Student: The target is the flagellar assembly protein FliW from Gryllotalpicola: MSATVELIAPLAGIPGTSYVIDEVDAGLFTLRSLSEPLRLFVVEGASLPTYQPELDDAQIAALGLTEPDDAELYVVVNPADGTPTLNLLAPIIVNRHSRRGAQLVLDASRWPLRASLDELLAS

The starting minibinder is: MAKKKKSKKSSKKGKERYEIELSFDFMEEIFKEVKKNKDEIKKMSEDELEDYVIKRAKEVKKKYAKSGLGKFDPSSHNLVFLMALIRFILNRN

In silico complex, binder last:
Amino acid sequence: MSATVELIAPLAGIPGTSYVIDEVDAGLFTLRSLSEPLRLFVVEGASLPTYQPELDDAQIAALGLTEPDDAELYVVVNPADGTPTLNLLAPIIVNRHSRRGAQLVLDASRWPLRASLDELLAS
Amino acid sequence: MAKKKKSKKSSKKGKERYEIELSFDFMEEIFKEVKKNKDEIKKMSEDELEDYVIKRAKEVKKKYAKSGLGKFDPSSHNLVFLMALIRFILNRN
């Protein structure tokens, strides 16, 4: 499966707002920039049973979300020198109908910037 | 893609875990193989899976060398990254 993502603003440190998201398998996706030679691995939030972040009203309105099921959540996989980590603090959230999206910074007291993938799978 | 040289003092298998240099395209090729052969690969132990991935990396290296491109050295780092994503795809551990 392949779909567009049009970000409201660039990801931090990466120029451009137009991406394609491609499914690899089982909730693993690639996010491919259309403006830079850049690809990232992202994990669909639905594949992480304990990851159900809450968005505030301003975030919901900015993305035109009308129902919870309209939101697709993706978290970036960080290539660390050890076990890879997931950015649970700043998911990329996409309106499934409009394909508009944003990287939203959530509550840092609840969601870590670098969650260990292996620890998440063990739980 | 620049290759990194590593000290020989590491154990062979431990060295390969951190020293296999993986292109994005190589990882995508491996994910396609895992998807195609998921039932068989799910039965592998962690050590068997690691050996499988190392063997496949070496075979892809031979394929690239046959095509006239540079060589792919599986002793580079990031095997840990690939293995973790494979475990995620297989929903194991």

Tutor: All structures and binding effects here are predicted from modelled interfaces, not measured.

Student: Weaker or stronger: the binder with K35R and L85Y?

Tutor: Far weaker, by prediction. In the template, our best design so far, K35 on helix 2 rests against target D25, and L85 on helix 4 meets target L28 and F41. The variant has no reliable pose. Tyrosine may crowd that hydrophobic site, but the two substitutions can't be judged separately.

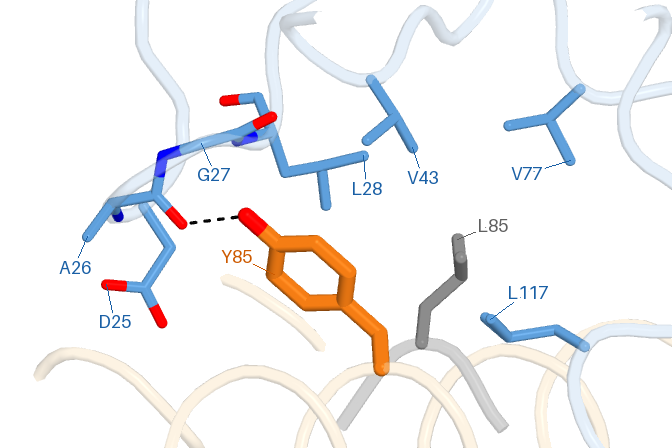
L85Y near target L28, V43 and V77, with the old side chain gray, the new one orange and target residues blue. These views use one predicted model apiece and draw its polar contacts as dashes; the discussion ignores those that don't recur across predictions.

Student: Does F24N make a better binder than the template?

Tutor: No, a much poorer one is predicted, with no dependable placement. F24, on helix 2, lies against the target's strand residues T30, R39, L40 and F41. Small, polar asparagine probably can't replace the ring's broad nonpolar surface.

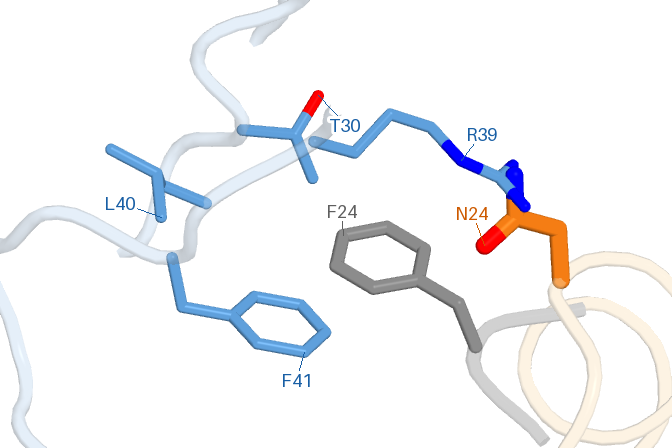
F24N laid onto the template's pose, beside target T30, R39, L40 and F41.

Student: Would you rate I89M as positive, negative or null for affinity?

Tutor: Null, in the prediction. On helix 4, methionine touches target D25 and L28 just as isoleucine does, so either hydrophobic shape seems to serve. Binder H77 also picks up target P79, with no evident benefit. We keep I89.

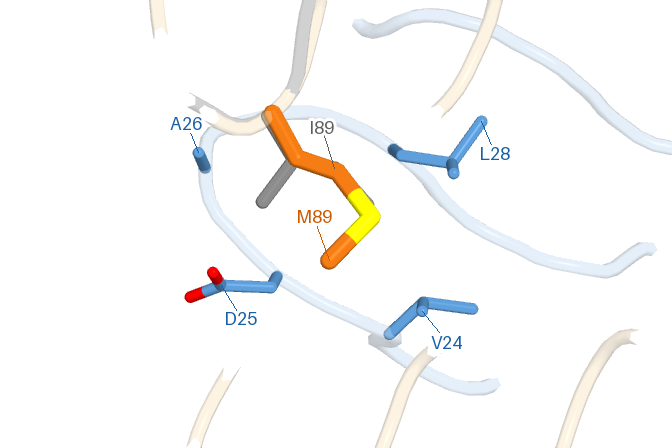
I89M beside target D25 and L28.

Student: How does F31D with L85K look for binding?

Tutor: Very poor; predicted binding deteriorates sharply, and no pose is trustworthy. F31, on helix 2, covers target V24, L28 and F41, sharing the latter two with L85. Burying charges there would mean stripping away their water, a plausible cost of either substitution.

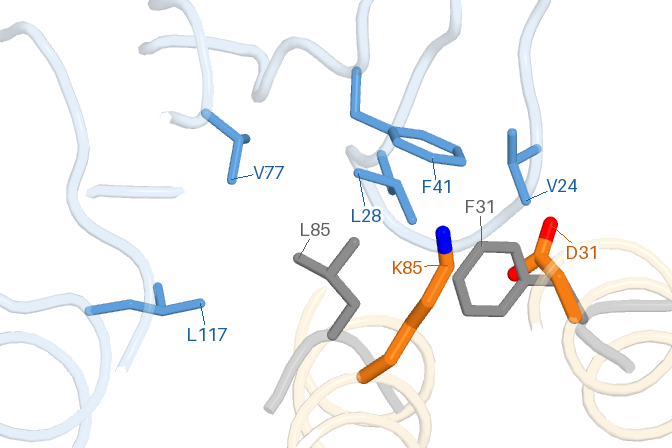
F31D and L85K laid onto the template's pose, near target V24, L28 and F41.

Student: Does M27F weaken or strengthen binding?

Tutor: It weakens predicted binding greatly. Both side chains reach from helix 2 to target F41, and binder H77 gains a contact with target D81, so the contacts don't explain the loss. Perhaps a rigid ring fits badly where methionine can bend.

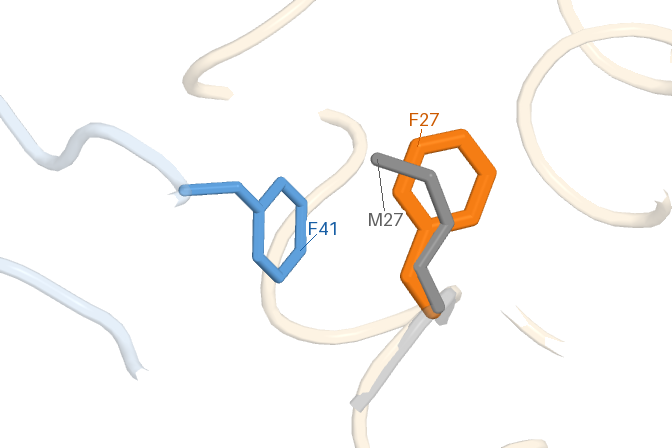
M27F beside target F41.

Student: Is the F24H version better than the template?

Tutor: No, it's predicted to be far poorer, and its position on the target is uncertain. Histidine keeps a ring, but a smaller, more polar one. That suggests the surface around target T30 and F41 needs more than aromatic character alone.

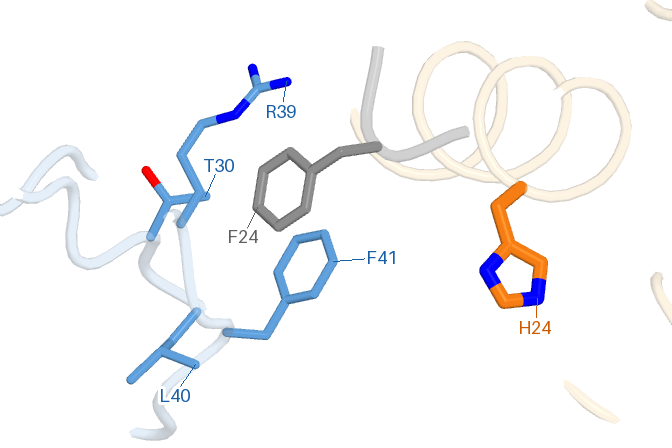
F24H laid onto the template's pose, near target T30, R39, L40 and F41.

Student: How would you rate F88Q for affinity?

Tutor: Strongly negative, most likely. From helix 4, F88 nestles among target G27, L28, V43, S47, L117 and L121, bridging strands and helices. Glutamine yields no credible pose, presumably because its amide is a poor match for that largely nonpolar site.

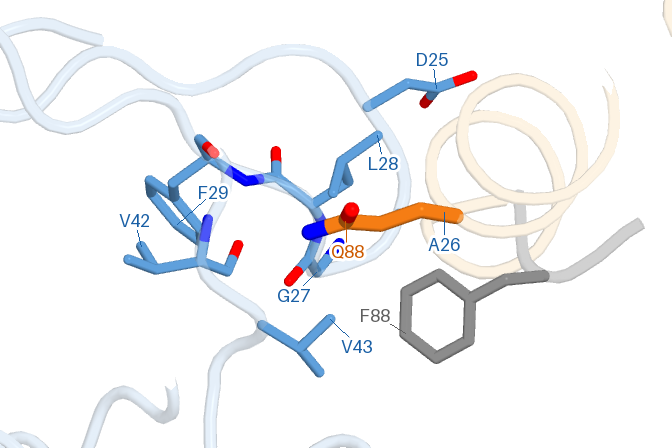
F88Q laid onto the template's pose, near target G27, L28 and V43.

Student: How does E21M look?

Tutor: Promising: predicted binding improves. Position 21 is in a binder loop, and neither residue touches the target consistently, so the contacts offer no explanation. Removing a negative charge might help indirectly. E21M joins the template.

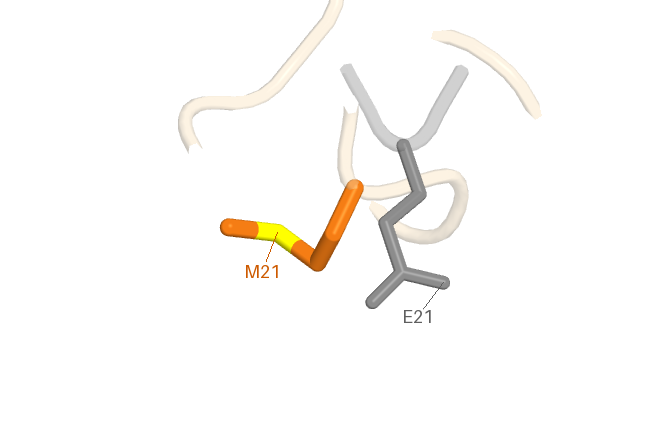
E21M, with no target residue close enough to be drawn.

Student: Weaker or stronger with F24M?

Tutor: Weaker, the prediction says. Methionine holds on to target R39 and F41 but gives up T30 and L40, while binder N91 gains target L121. It seems hydrophobic enough to preserve a pose, yet covers less than the ring. F24 stays.

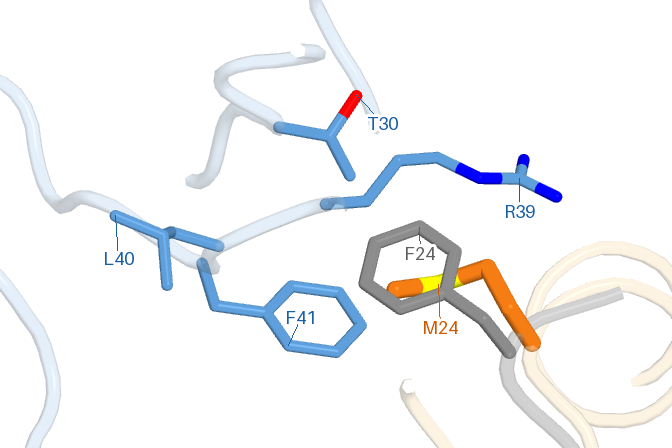
F24M among target T30, R39, L40 and F41.

Student: Do F31M and R87Y together make a better binder?

Tutor: No, a far poorer one in the model, without a convincing pose. The pair removes the ring over target V24, L28 and F41, along with the charge that lets R87, on helix 4, form a salt bridge with target D118. Either loss could be responsible.

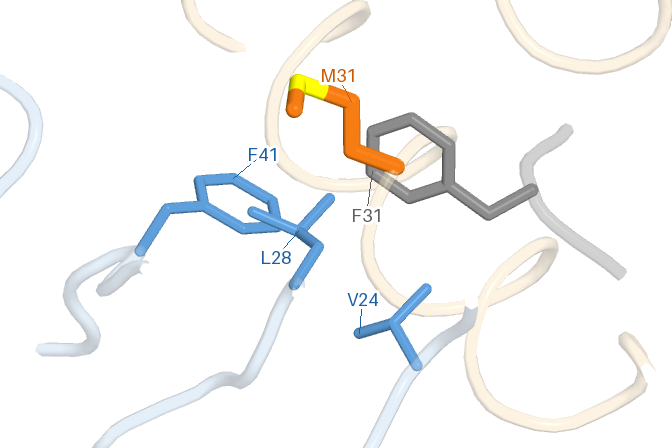
F31M laid onto the template's pose, near target V24, L28 and F41.

Student: Positive, negative or null: F24Q with F81T?

Tutor: Heavily negative, as computed. Q24 retains only target R39 and F41. On helix 4, F81 spans target F41, V77, P79 and P84, whereas threonine reaches just P84. Binder L85 also loses target F41, and F88 loses target L117. New contacts, from binder Y18 to target G82 and from binder E28 and H77 to target F41, apparently can't make up for two missing rings.

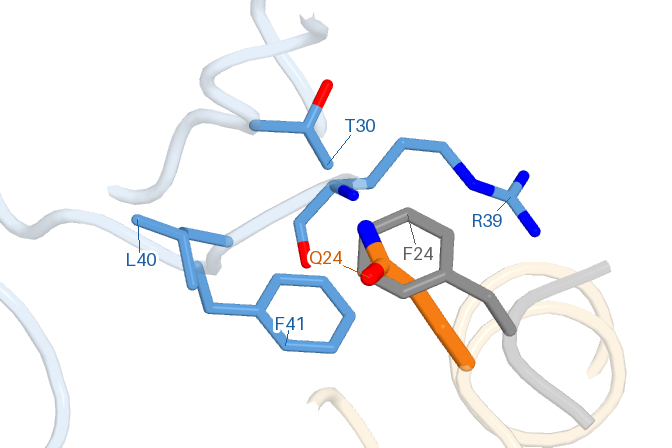
F24Q near target T30, R39, L40 and F41.

Student: What does E28L do for binding?

Tutor: Little; predicted binding is essentially unchanged. Binder E28, on helix 2, forms a salt bridge with target R39, while leucine leans on target F41 instead. It looks like an even trade, perhaps because the binder's own D25 also pairs with that arginine. The template keeps E28 after this step.

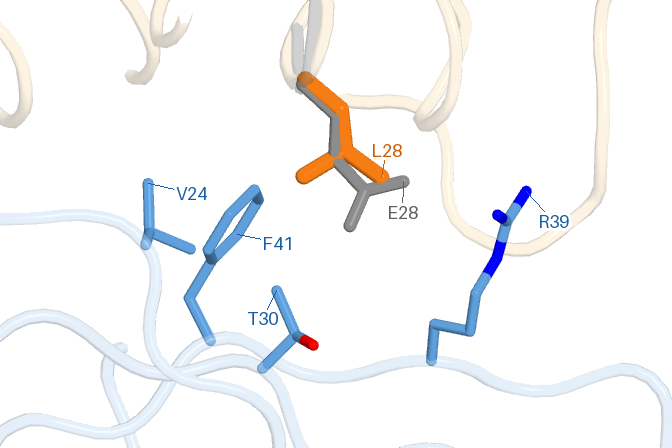
E28L near target R39 and F41.

Student: Is the binder with F31N and K38Y weaker or stronger?

Tutor: Much weaker, by prediction, and it can't be placed reliably. Asparagine brings a polar group to the hydrophobic patch under F31, and tyrosine can't form the salt bridge that K38, on helix 2, makes with target D25. Their separate costs are unknown.

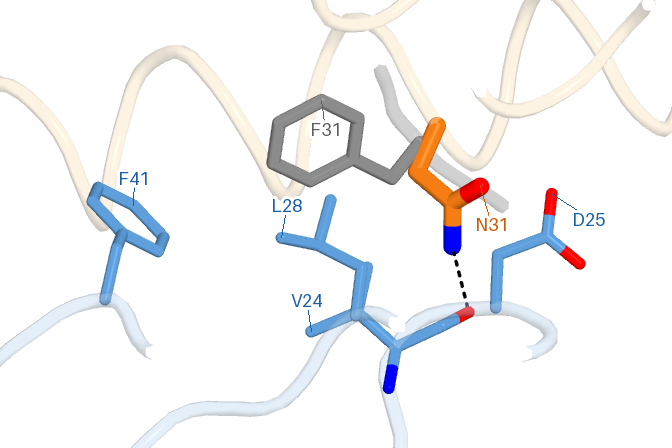
F31N near target V24, D25, L28 and F41.

Student: Does K35Q improve on the template?

Tutor: No, it's modelled as a poorer binder. Glutamine still touches target D25 and even adds a hydrogen bond to the backbone of target V24. Lysine's positive charge beside that aspartate may be worth more than the new bond.

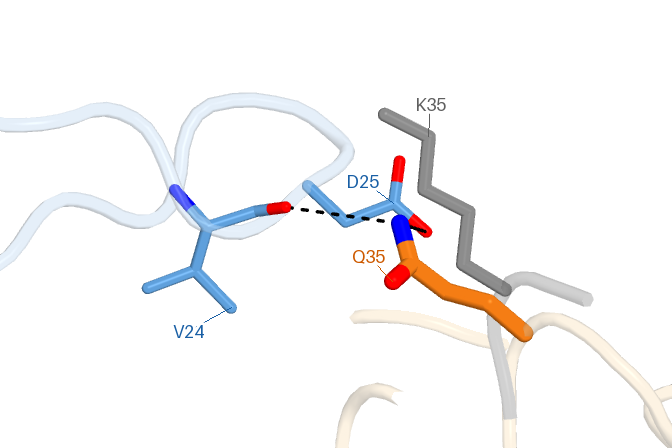
K35Q beside target V24 and D25.

Student: How do you rate E28L combined with N93S?

Tutor: Positive, most likely. Binder L28 again exchanges the salt bridge to target R39 for contact with target F41. At the binder's C-terminus, N93 has no lasting contact, while serine just grazes target A26. Binder N91 also gains target L121. Since E28L alone is neutral, N93S or the combination presumably helps, though these small contact changes hardly show how. Both enter the template.

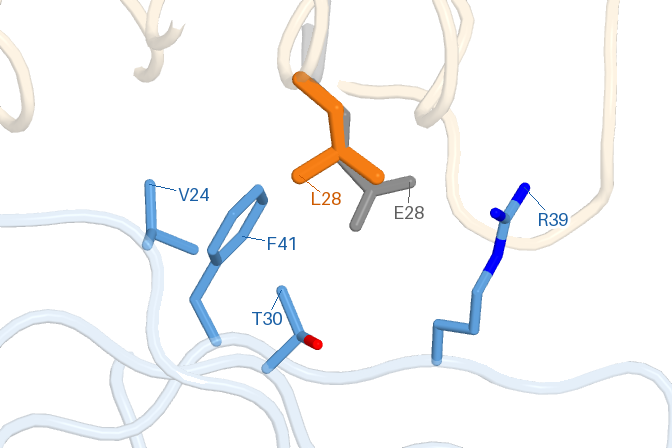
E28L near target V24, T30, R39 and F41.

Student: How do K35L and K38P look together?

Tutor: Very poor; computed binding falls steeply. Leucine still touches target D25, but proline makes no stable contact in place of the salt bridge. Both positive charges by that aspartate are gone, and proline may also distort helix 2. We can't separate these effects.

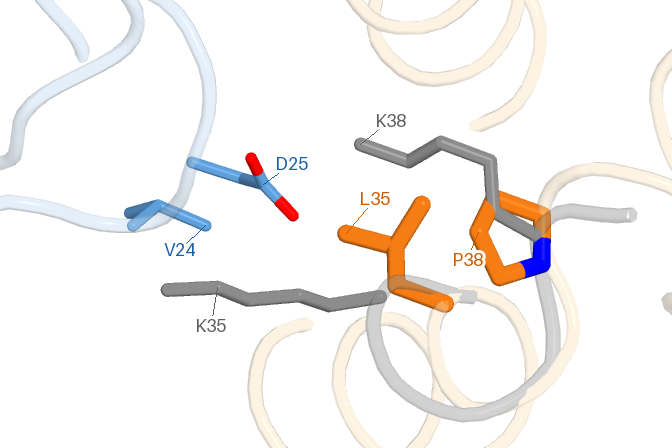
K35L and K38P near target V24 and D25.

Student: Weaker or stronger: F24M with R92N?

Tutor: Neither, in the prediction. M24 again keeps only target R39 and F41. On helix 4, R92 hydrogen-bonds to the backbone of target S47, whereas asparagine rests on target A26 and bonds to its backbone. Binder H77 gains target F41, binder L28 loses it, and binder S75 loses target R39. F24M alone hurts on the earlier template, so either R92N or the changed background may cushion it. Neither substitution is kept.

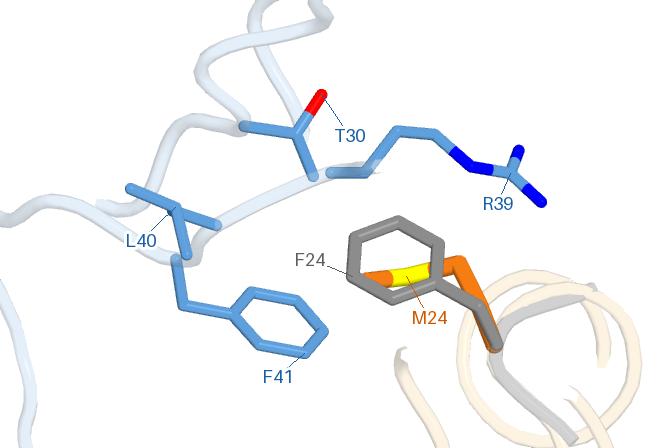
F24M beside target T30, R39, L40 and F41.

Student: Is the N91K version a better binder?

Tutor: No, the two are predicted to be on par. On helix 4, both residues touch target L121, and lysine adds a hydrogen bond to its backbone. That bond may barely repay the ones both partners could make with water. N91 remains.

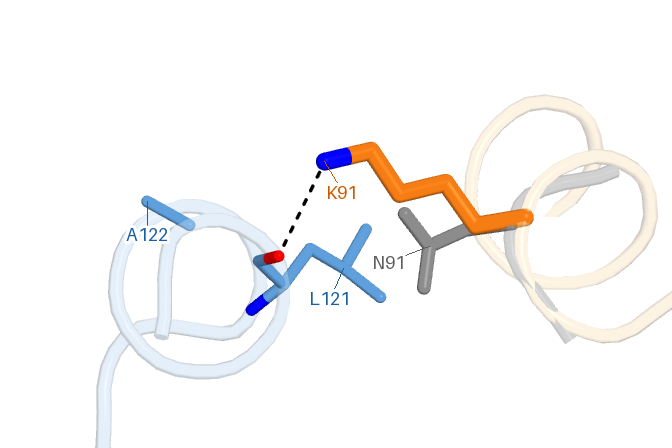
N91K near target L121 and A122.

Student: And your rating for N91K with R92N?

Tutor: Null, most likely. K91 touches target L121, this time without the hydrogen bond, and N92 again swaps the backbone of target S47 for that of A26. Binder F88 gains target G27, while binder S75 loses target R39. This end of helix 4 seems to accept different polar arrangements, and the template stands.

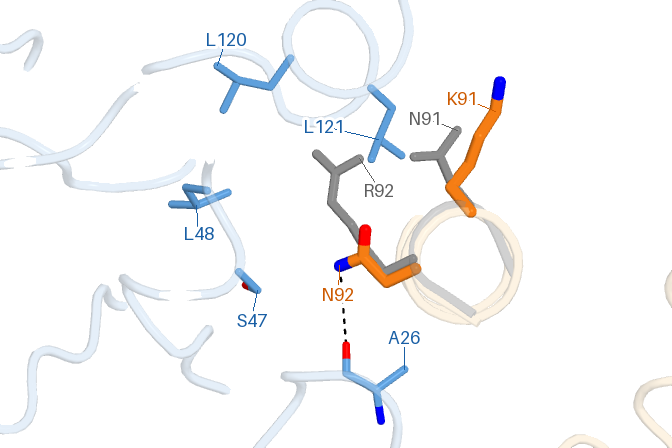
N91K and R92N near target A26, S47 and L121.

Student: Which design is best overall?

Tutor: The one carrying E21M, E28L and N93S. It has a confidently modelled interface and is predicted to bind far better than the starting design: MAKKKKSKKSSKKGKERYEIMLSFDFMLEIFKEVKKNKDEIKKMSEDELEDYVIKRAKEVKKKYAKSGLGKFDPSSHNLVFLMALIRFILNRS

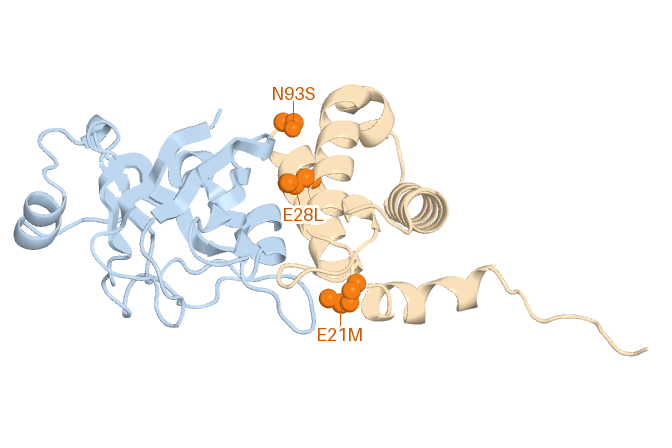
The final complex, with the target pale blue, the binder pale orange and side chains that differ from the start as orange spheres.

Student: What does this target want from a binder?

Tutor: The predictions favor hydrophobic coverage, from helices 2 and 4, of the surface around target L28 and F41. The clearest cases, tested singly, are binder F24 over target T30, L40 and F41, binder F88 against target V43, L117 and L121, and flexible M27 beside target F41. Binder F31, F81 and L85 also look worth keeping large and nonpolar, though they change only in pairs.

Around that core, the predictions favor lysine at binder 35 near target D25. The best design also keeps salt bridges from binder K38 to target D25, binder D25 to target R39, and binder R87 to target D118, none tested alone. There is more freedom at binder 89, which accepts isoleucine or methionine, and at 91 and 92, which tolerate other polar residues. Methionine at 21 is favored, as is leucine at 28 together with serine at 93, for reasons the contacts leave unclear.

The predictions argue against polar or charged residues in the hydrophobic core, a phenylalanine at 27, and removing positive charge near target D25. An extra hydrogen bond is no guarantee of better predicted binding.